# Reading a Helical Binder Against an NusG-like Domain, Swap by Swap

The target is the NusG-like N-terminal domain-containing protein from Candidatus Scatousia excrementigallinarum.

Target sequence: MNKPYWWYVLYVRSNTEHRVAKYVNLAFRNKGIPYELEAFSLESEQYFNSKKIKDSDKPYIRRPVFSNYIFIETNMPEKEFREAFFSIGYNSTDIIRLLTYGKSGIIALRDEERIRLEYLFRSKRCLEHSVGFIEGDRVVITGGALVGMEGSIKKINRHHRSAQIEISLFNETQTIDVVLEIVSKK

Starting binder: MEEMIKKMEAALEKASESEAALYEAFWDLKEYIRDNYTDRKDQHYLYKELAKIFEKILEKLRQ

Backbone model:
């Protein structure tokens, strides 16, 4: 999407994320807005089985990382988006509210928060599995979503093949679990 | 229901100092309705009434 563009975020009922994204995309298309717009979930890949069981045909599923949130990327500026979204928002009981930075009423996600999410979910809006190794007290990420994000890892659970990172969304800290396979420890 | 509608109108009028404040109050009320009414038909009805009040107040603000 050509700059300038923004992200807006919806708080939605649990287990309605995909349905709300489809509804919003269709609703804006039907309005015929002169802007590019996409509503989506930010997701992660989850494997049901060990990689060793199915080397050539890996069954996995994508799941929302942020339950109750739908993201909207568009080059529609904040004032126009607020107005165009209003009827779409109030006509759905699945859409609880449009998120804001509290009293300021600002709805466009800050550049810092957006850029970090864009990086983490750069593989088609999905947290790719990360792979790395431990050397002494440090973690080295060699592949996947966490490449270059080693300093953001708060905790690793090797038995569960997961890492915990913190991110900010509308100035509120979110903790998310990401897949991280540690292949060796020196 | 009528008491809730009166409360919604009062809350939106109080917030009508700017368009941003009015929109924030609208979404706060929509969330309040989700939290305090469990019947989806009641929620739908109140959302429509909320939208009617909101649009009336917004029109006044833009004069």
């Amino acid at each position: 999407m050509n700059k300038p563009y923004w992200w807006y975020v919806l708080y939605v009922r649990s287990n309605t994320e995909h349905r709300v994204a489809k509804y919003v995309n269709l609703a804006f298309r039907n309005k015929g807005i002169p802007y590019e717009l996409e509503a989506f979930s930010l997701e992660s890949e989850q494997y049901f089985n060990s990689k060793k069981i199915k080397d050539s045909d890996k069954p996995y599923i994508r799941r929302p990382v942020f339950s109750n949130y739908i993201f909207i990327e568009t080059n529609m500026p904040e004032k126009e988006f607020r107005e165009a979204f209003f009827s779409i928002g109030y006509n759905s009981t699945d859409i609880i509210r449009l998120l804001t930075y509290g009293k300021s009423g600002i709805i466009a996600l800050r550049d810092e928060e957006r850029i970090r999410l864009e990086y983490l979910f750069r593989s088609k809006r999905c947290l790719e599995h990360s792979v790395g190794f431990i050397e002494g007290d440090r973690v080295v990420i060699t592949g996947g979503a966490l490449v270059g994000m080693e300093g953001s890892i708060k905790k690793i659970n090797r038995h569960h093949r997961s890492a915990q990172i913190e991110i900010s969304l509308f100035n509120e800290t979110q903790t998310i679990d990401v897949v991280l396979e540690i292949v060796s420890k020196k | 229901m009528e008491e809730m509608i009166k409360k919604m109108e009062a809350a939106l009028e109080k917030a009508s100092e700017s368009e941003a404040a009015l929109y924030e109050a609208f979404w706060d009320l929509k969330e309040y309705i989700r939290d305090n009414y469990t019947d989806r038909k009641d929620q739908h009805y109140l959302y429509k009434e909320l939208a009617k009040i909101f649009e009336k107040i917004l029109e006044k603000l833009r004069q």

Every structure and every binding result below is computed from modelled interfaces, and nothing was measured.

## Leucine for Glu31, lysine for Arg34, leucine for Tyr47

Three swaps go into the starting binder. On its second helix, Glu31 lies against the target's Ile96 and forms a salt bridge with the target's Arg97, while Arg34 rests on the target's Arg13 and Ile96. On its third helix, Tyr47 covers the target's Thr93. Briefly: leucine in place of Glu31, lysine in place of Arg34 and leucine in place of Tyr47, and binding?

Impairs it, by a large predicted margin, so the start remains the running best. The model gives no placement reliable enough to read new contacts. Leucine has no charge to offer Arg97, which may be part of the loss, but three swaps came together and none can be blamed alone.

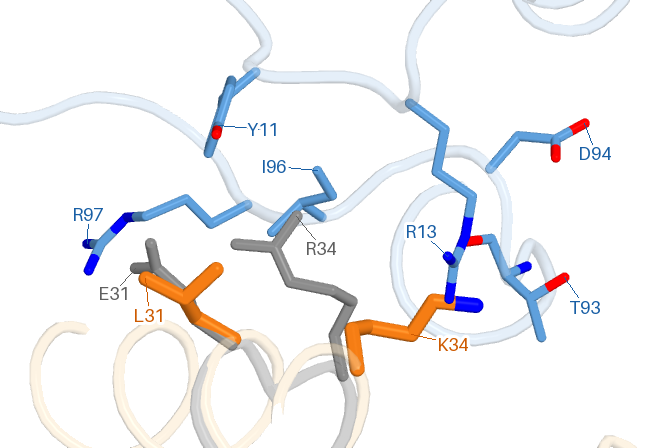
Lysine in place of Arg34 and leucine in place of Glu31, laid onto the earlier design's pose, with old side chains gray, new ones orange and the target's Tyr11, Arg13, Thr93, Asp94, Ile96 and Arg97 blue. These views use one predicted model apiece and draw its polar contacts as dashes; some don't hold up in repeat predictions, and the text doesn't count them.

## Phenylalanine for Tyr23, aspartate for Glu31, methionine for Arg62

In the running best, the binder's Tyr23 sits on the target's Arg82 and Phe86. Glu31 holds Ile96 and Arg97 as before, and Arg62, on the third helix, pairs with the target's Glu83. Does putting phenylalanine in place of Tyr23, aspartate in place of Glu31 and methionine in place of Arg62 improve complementarity at the interface with the target?

No, predicted binding worsens greatly, and the running best stands. Again the new contacts can't be read with confidence. Methionine is uncharged and can't keep the salt bridge to Glu83, though the design doesn't show how much that matters beside the other two swaps.

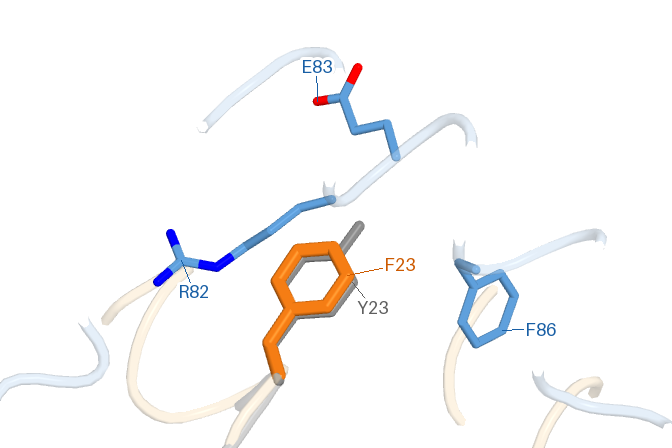
Phenylalanine in place of Tyr23, near the target's Arg82, Glu83 and Phe86.

## Leucine for Trp27, aspartate for Glu31, threonine for Gln43

The binder's Trp27 spreads over the target's Phe85, Gly89, Arg97 and Leu98. Glu31 keeps its place by Ile96 and Arg97, and Gln43, on the third helix, hydrogen-bonds to the target's Arg13. Tell me whether the variant with leucine in place of Trp27, aspartate in place of Glu31 and threonine in place of Gln43 gains or loses affinity for the target.

It is predicted to lose a great deal of affinity, and the running best is unchanged. No dependable pose shows what the new residues touch. Leucine is much smaller than tryptophan, so it probably covers less of that four-residue patch; the shares of the other two swaps are unknown.

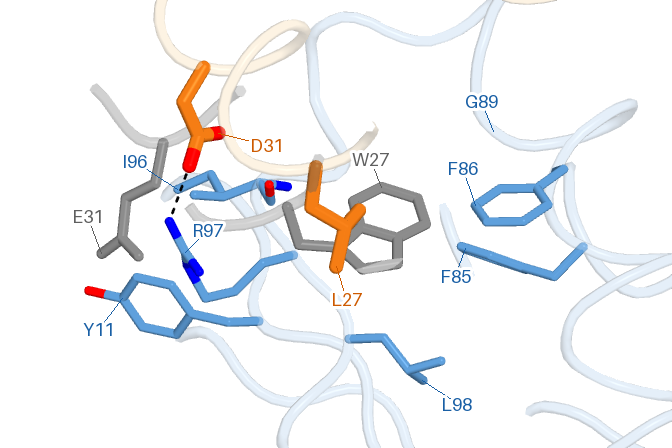
Leucine in place of Trp27 and aspartate in place of Glu31, with the target's Tyr11, Phe85, Phe86, Gly89, Ile96, Arg97 and Leu98.

## Tryptophan for Tyr23, isoleucine for Glu24, leucine for Arg34

All three positions are on the binder's second helix. Tyr23 lies on the target's Arg82 and Phe86. Glu24 has a salt bridge with the target's Arg97 and both a hydrogen bond and packing contact with Thr100. Arg34 touches the target's Arg13 and Ile96. Would ordering tryptophan in place of Tyr23, isoleucine in place of Glu24 and leucine in place of Arg34 give me a better binder than I have now?

Yes, a better binder, according to the prediction, and this design becomes the running best. Trp23 keeps both of Tyr23's neighbours, Ile24 now meets the target's Lys103, and Leu34 covers Thr93 and Ile96. Elsewhere, the binder's Tyr47 gains the target's Tyr90. The likely gain is more nonpolar surface, enough to outweigh a lost salt bridge, but the three swaps can't be separated.

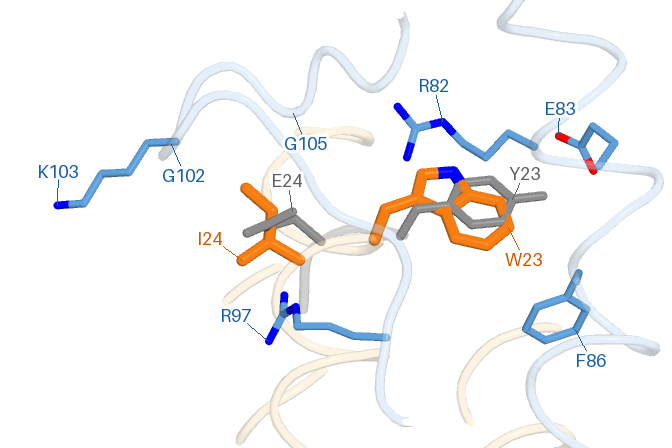
Isoleucine in place of Glu24 and tryptophan in place of Tyr23, among the target's Arg82, Glu83, Phe86, Arg97, Gly102, Lys103 and Gly105.

## Asparagine for Phe54

One swap this time. Phe54, on the binder's third helix, stacks its bulk against the target's Phe86. Briefly: asparagine in place of Phe54, and binding?

Impairs it, with a large predicted loss, and the running best holds. The new side chain's contacts are not modelled reliably. Because nothing else changed, the loss belongs to this position: small, polar asparagine is presumably a poor partner for an aromatic ring.

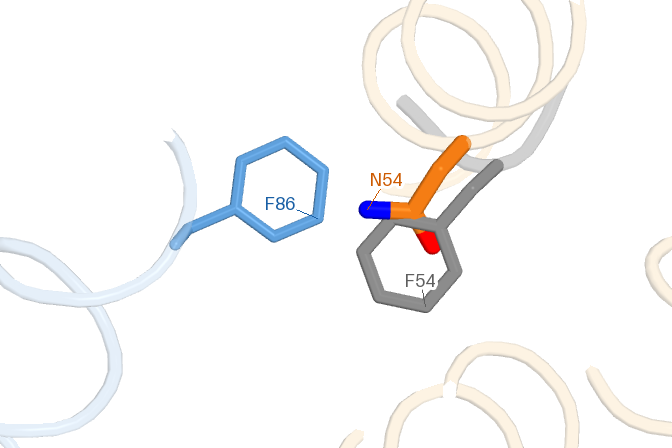
Asparagine in place of Phe54, beside the target's Phe86.

## Aspartate for Tyr47

In the running best, the binder's Tyr47 lies against the target's Tyr90 and Thr93. Does aspartate in place of Tyr47 improve complementarity at the interface with the target?

No, binding is predicted to worsen, and by a lot; the running best stays. The model doesn't settle on a trustworthy pose. This too is a single swap, so position 47 clearly matters to the prediction. Aspartate brings a charge and removes the ring, which probably suits Tyr90 badly.

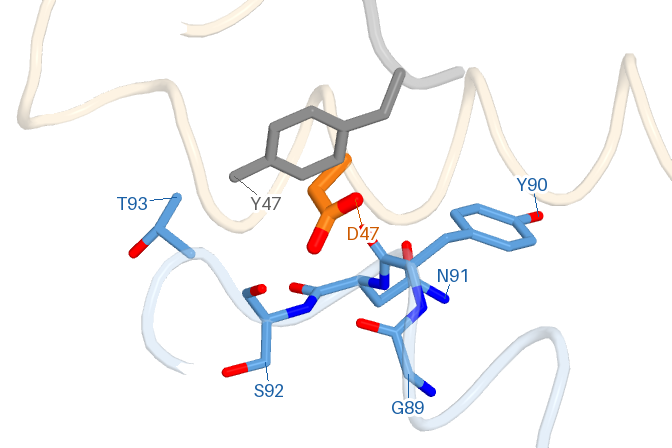
Aspartate in place of Tyr47, laid onto the earlier design's pose, with the target's Gly89, Tyr90, Asn91, Ser92 and Thr93.

## Histidine for Phe26, histidine for Glu31, aspartate for Phe54

The binder's Phe26, on the second helix, sits on the target's Phe86 and Tyr90. Glu31 still serves Ile96 and Arg97, and Phe54 still covers Phe86. Tell me whether the variant with histidine in place of Phe26, histidine in place of Glu31 and aspartate in place of Phe54 gains or loses affinity for the target.

It loses affinity heavily in the prediction, leaving the running best in place. New contacts can't be assigned. Position 54 has already proved sensitive to a polar side chain, and charged aspartate likely suffers similarly, but the two histidines may contribute as well.

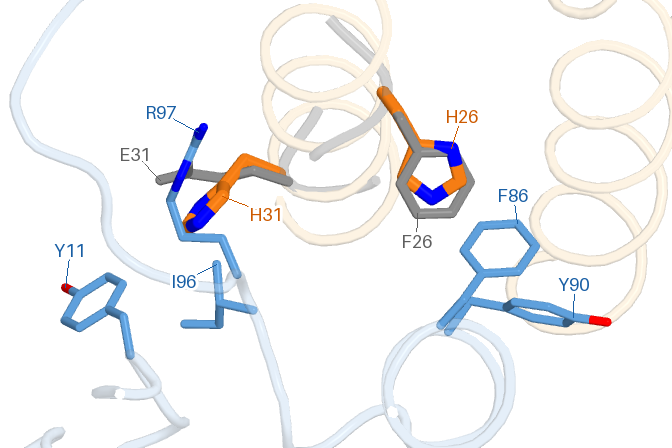
Histidine in place of Phe26 and of Glu31, laid onto the earlier design's pose, with the target's Tyr11, Phe86, Tyr90, Ile96 and Arg97.

## Tyrosine for Trp23, tyrosine for Phe26, lysine for Arg62

The first swap restores the starting residue at 23. In the running best, the binder's Trp23 covers the target's Arg82 and Phe86, Phe26 covers Phe86 and Tyr90, and Arg62 pairs with Glu83. Would ordering tyrosine in place of Trp23, tyrosine in place of Phe26 and lysine in place of Arg62 give me a better binder than I have now?

No, a much worse binder is predicted, and the running best remains. Yet all three new residues keep the contacts of the old ones. Nearby, the binder's Lys30 loses Tyr90 and Ala51 loses Phe86. Those small losses don't fully explain so large a drop, and no single swap can be held responsible.

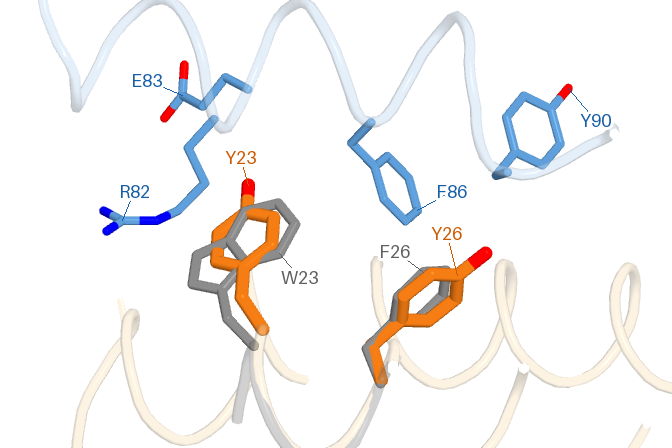
Tyrosine in place of Trp23 and of Phe26, with the target's Arg82, Glu83, Phe86 and Tyr90.

## Phenylalanine for Tyr47

The binder's Tyr47 returns, touching the target's Tyr90 and Thr93. The swap takes away only its hydroxyl group. Briefly: phenylalanine in place of Tyr47, and binding?

Improves it, the prediction says, and this design becomes the running best. Phe47 meets the same two target residues, so the contacts don't explain the gain. One plausible inference is that a fully nonpolar ring suits this spot better than one carrying a polar group.

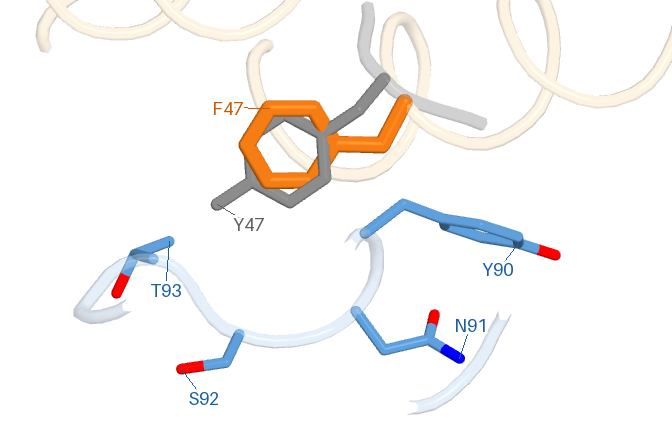
Phenylalanine in place of Tyr47, near the target's Tyr90, Asn91, Ser92 and Thr93.

## Serine for Ala20, tyrosine for Phe26, leucine for Gln43

The binder's Ala20, on the second helix, only grazes the target's Lys103, Ser104 and Gly105. Phe26 covers Phe86 and Tyr90, and Gln43 has a faint contact with Thr93. Does serine in place of Ala20, tyrosine in place of Phe26 and leucine in place of Gln43 improve complementarity at the interface with the target?

No, predicted binding is about unchanged, and the running best is kept. Ser20 hydrogen-bonds to the backbone of Ser104 and Leu43 settles on Thr93, but Tyr26 keeps only Phe86, and the binder's Lys30 and Phe47 both let go of Tyr90. Gains and losses may simply offset each other.

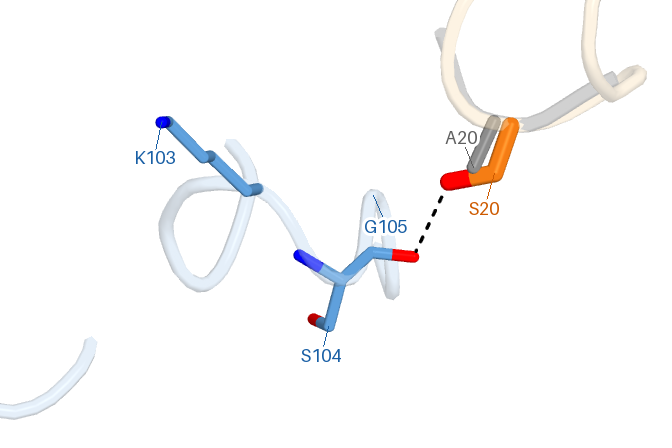
Serine in place of Ala20, by the target's Lys103, Ser104 and Gly105.

## Arginine for Lys30, tryptophan for Phe54, tyrosine for Glu55

The binder's Lys30, on the second helix, hydrogen-bonds to the backbone of the target's Gly89, Ser92 and Ile95 and lies along Tyr90. Phe54 and its neighbour Glu55 both touch Phe86. Tell me whether the variant with arginine in place of Lys30, tryptophan in place of Phe54 and tyrosine in place of Glu55 gains or loses affinity for the target.

It loses affinity, by a large predicted margin, and the running best stays. Arg30 reaches the backbone of Tyr90, Ser92 and Ile95, while Trp54 and Tyr55 still touch Phe86. However, the binder's Trp27 loses Gly89 and Phe47 loses Tyr90. The bulkier side chains may crowd the interface, though the design can't show which one does.

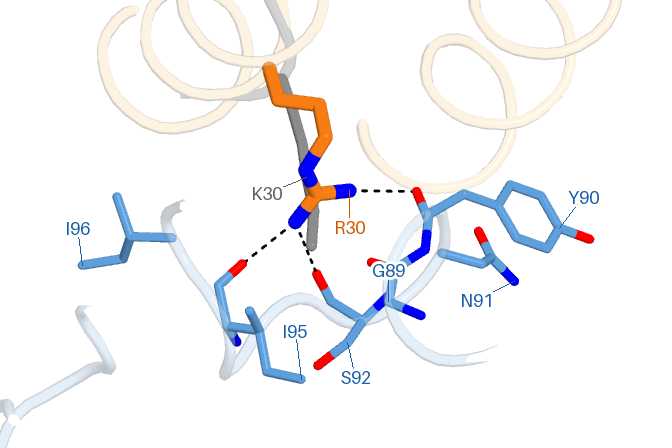
Arginine in place of Lys30, with the target's Gly89, Tyr90, Asn91, Ser92, Ile95 and Ile96.

## Leucine for Ile24, leucine for Gln43, lysine for Glu55

The binder's Ile24 rests on the target's Lys103, Gln43 lightly meets Thr93, and Glu55 touches Phe86. Would ordering leucine in place of Ile24, leucine in place of Gln43 and lysine in place of Glu55 give me a better binder than I have now?

No, a roughly equivalent binder is expected, so the running best doesn't change. Leu24 keeps Lys103, Leu43 makes a fuller contact with Thr93, and Lys55 keeps Phe86. Leucine and isoleucine are alike in size and polarity, which probably makes the exchange at 24 a mild one.

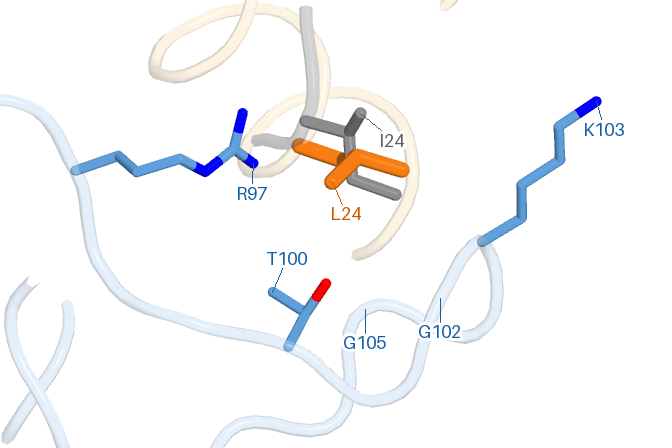
Leucine in place of Ile24, near the target's Arg97, Thr100, Gly102, Lys103 and Gly105.

## Tyrosine for Trp27, histidine for Glu31, tyrosine for Phe47

The binder's Trp27 covers the target's Phe85, Gly89, Arg97 and Leu98; Glu31 touches Ile96 and pairs with Arg97; Phe47 lies on Tyr90 and Thr93. The last swap restores the starting residue. Briefly: tyrosine in place of Trp27, histidine in place of Glu31 and tyrosine in place of Phe47, and binding?

Impairs it, greatly, in the prediction, and the running best stands. Tyr27 keeps only Arg97 and Leu98, and His31 keeps Ile96 without the salt bridge. Tyr47 gains Asn91 and a hydrogen bond to the backbone of Tyr90, which evidently isn't enough. The smaller ring at 27 likely gives up useful coverage, but the swaps remain entangled.

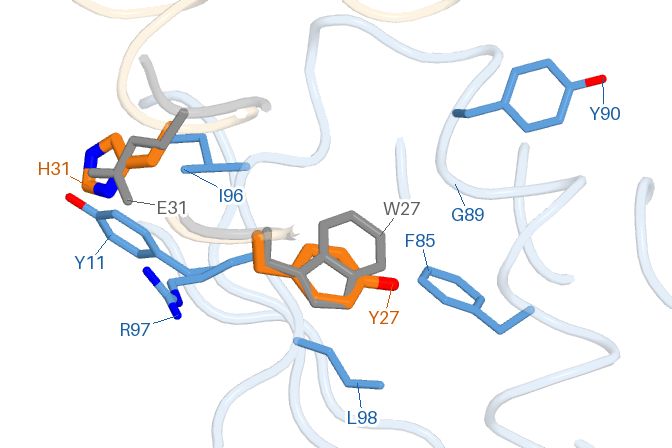
Tyrosine in place of Trp27 and histidine in place of Glu31, with the target's Tyr11, Phe85, Gly89, Tyr90, Ile96, Arg97 and Leu98.

## Methionine for Leu34, tryptophan for Phe47, valine for Ala51

The binder's Leu34 covers the target's Thr93 and Ile96, Phe47 covers Tyr90 and Thr93, and Ala51, on the third helix, nestles by Phe86 and Tyr90. Does methionine in place of Leu34, tryptophan in place of Phe47 and valine in place of Ala51 improve complementarity at the interface with the target?

No, binding is predicted to worsen by a wide margin, and the running best is retained. Met34 keeps only Ile96, Trp47 keeps only Thr93, and Val51 keeps both its neighbours. All three replacements are nonpolar, so greasiness alone isn't enough; size or shape may matter, though which swap costs most is unresolved.

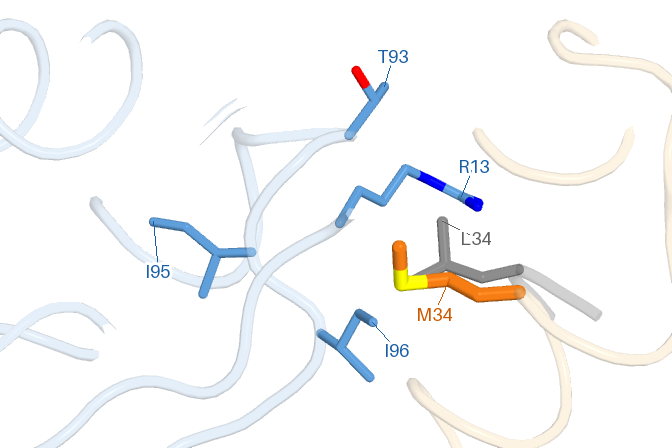
Methionine in place of Leu34, near the target's Arg13, Thr93, Ile95 and Ile96.

## Glutamine for Arg62

The binder's Arg62, on the third helix, has a salt bridge with the target's Glu83 but also sits close to Lys79, which carries the same charge. Tell me whether the variant with glutamine in place of Arg62 gains or loses affinity for the target.

Neither; predicted affinity is about unchanged, and the running best stays. Gln62 makes only slight contact with Lys79 and Glu83. Neutral glutamine gives up an attraction and a repulsion together, which may be why the balance hardly moves.

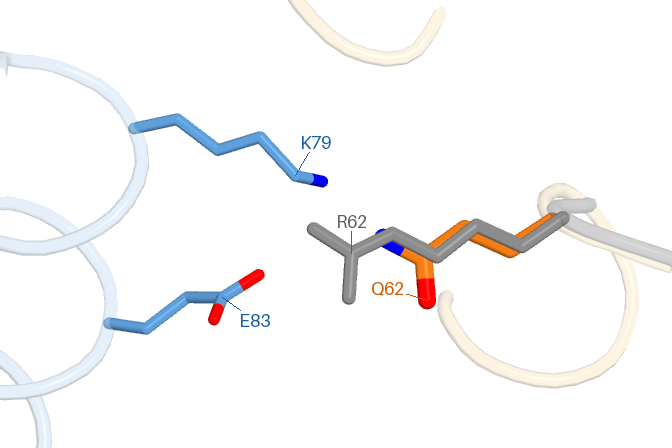
Glutamine in place of Arg62, between the target's Lys79 and Glu83.

## Methionine for Asp28, valine for Leu34, glutamine for Phe54

The binder's Asp28, on the second helix, forms a salt bridge with the target's Arg97. Leu34 covers Thr93 and Ile96, and Phe54 covers Phe86. Would ordering methionine in place of Asp28, valine in place of Leu34 and glutamine in place of Phe54 give me a better binder than I have now?

No, a far worse binder is predicted, and the running best carries on. The new contacts can't be read reliably. Polar glutamine at 54 probably hurts, as asparagine did there alone, but losing Asp28's charge or Leu34's bulk could add to the damage.

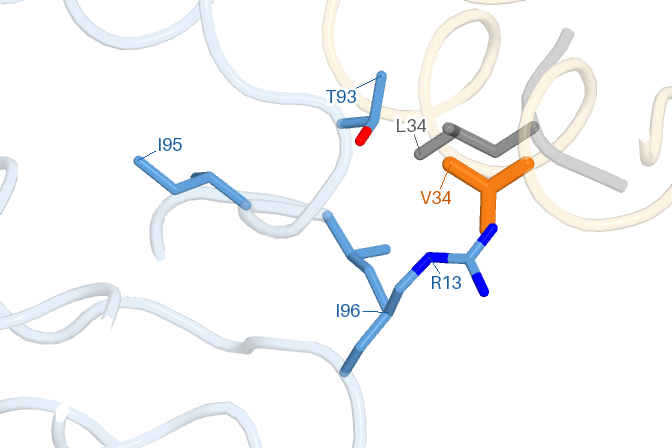
Valine in place of Leu34, near the target's Arg13, Thr93, Ile95 and Ile96.

## Glutamate for Ile24, methionine for Phe47, tyrosine for Phe54

The first swap restores the starting residue. In the running best, the binder's Ile24 meets the target's Lys103, Phe47 meets Tyr90 and Thr93, and Phe54 meets Phe86. Briefly: glutamate in place of Ile24, methionine in place of Phe47 and tyrosine in place of Phe54, and binding?

Impairs it, and the predicted loss is large. Glu24 recovers its salt bridge with Arg97 and its contacts with Thr100, and Tyr54 keeps Phe86, but Met47 loses Tyr90 and the binder's Trp27 loses Leu98. Methionine lacks an aromatic ring, a likely handicap beside Tyr90, though not one isolated here.

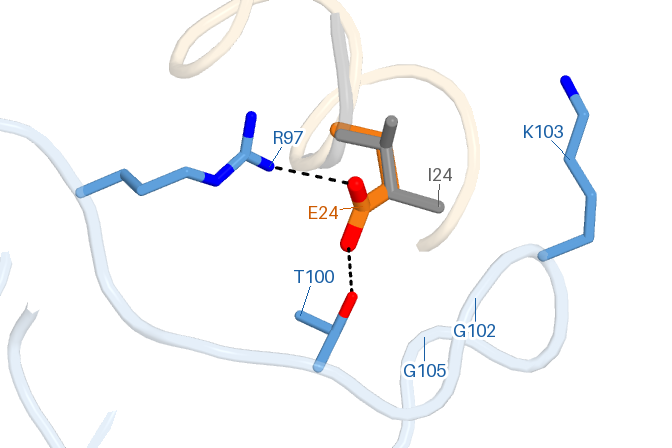
Glutamate in place of Ile24, with the target's Arg97, Thr100, Gly102, Lys103 and Gly105.

## The best design overall

The running best after the last design is the one that arrived with phenylalanine at 47. It differs from the start by tryptophan at 23, isoleucine at 24, leucine at 34 and phenylalanine at 47, and is predicted to bind far better than the start. Whether it binds in reality is unknown.

Final binder: MEEMIKKMEAALEKASESEAALWIAFWDLKEYILDNYTDRKDQHYLFKELAKIFEKILEKLRQ

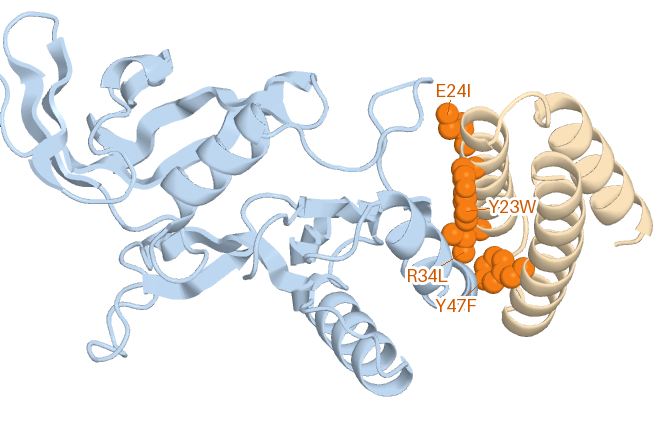
The whole final complex, with the target pale blue, the binder pale orange and the side chains that differ from the start shown as orange spheres.

## What this target wants from a binder

The predictions favor a nonpolar, largely aromatic face against the target's helical Phe86 and Tyr90. Phenylalanine at binder position 54 has the firmest support: asparagine alone costs a great deal, and every mixed design that replaces Phe54 also falls far. At 47, phenylalanine beats tyrosine and aspartate fails, each as a single swap. Leucine, methionine and tryptophan there appear only in mixed designs that do much worse.

Along the second helix, the predictions favor tryptophan at 23, isoleucine at 24 and leucine at 34, though these arrived together and their shares are unknown. Keep Trp27 broad over Phe85, Gly89, Arg97 and Leu98, and keep the acids at 28 and 31 that pair with Arg97. Every design altering 27, 28 or 31 does far worse, but always with other swaps present.

Some places look forgiving. Glutamine at 62 changes little by itself. Serine at 20, leucine at 24 or 43, and lysine at 55 appear in mixed designs that roughly hold level. Tyrosine at 26 is less certain, sitting in one such design and in one that falls far.

Avoid small polar or charged side chains opposite Phe86 and Tyr90. Don't count on a new hydrogen bond or salt bridge to make up for lost nonpolar cover, and don't assume that a bigger nonpolar side chain is a better one.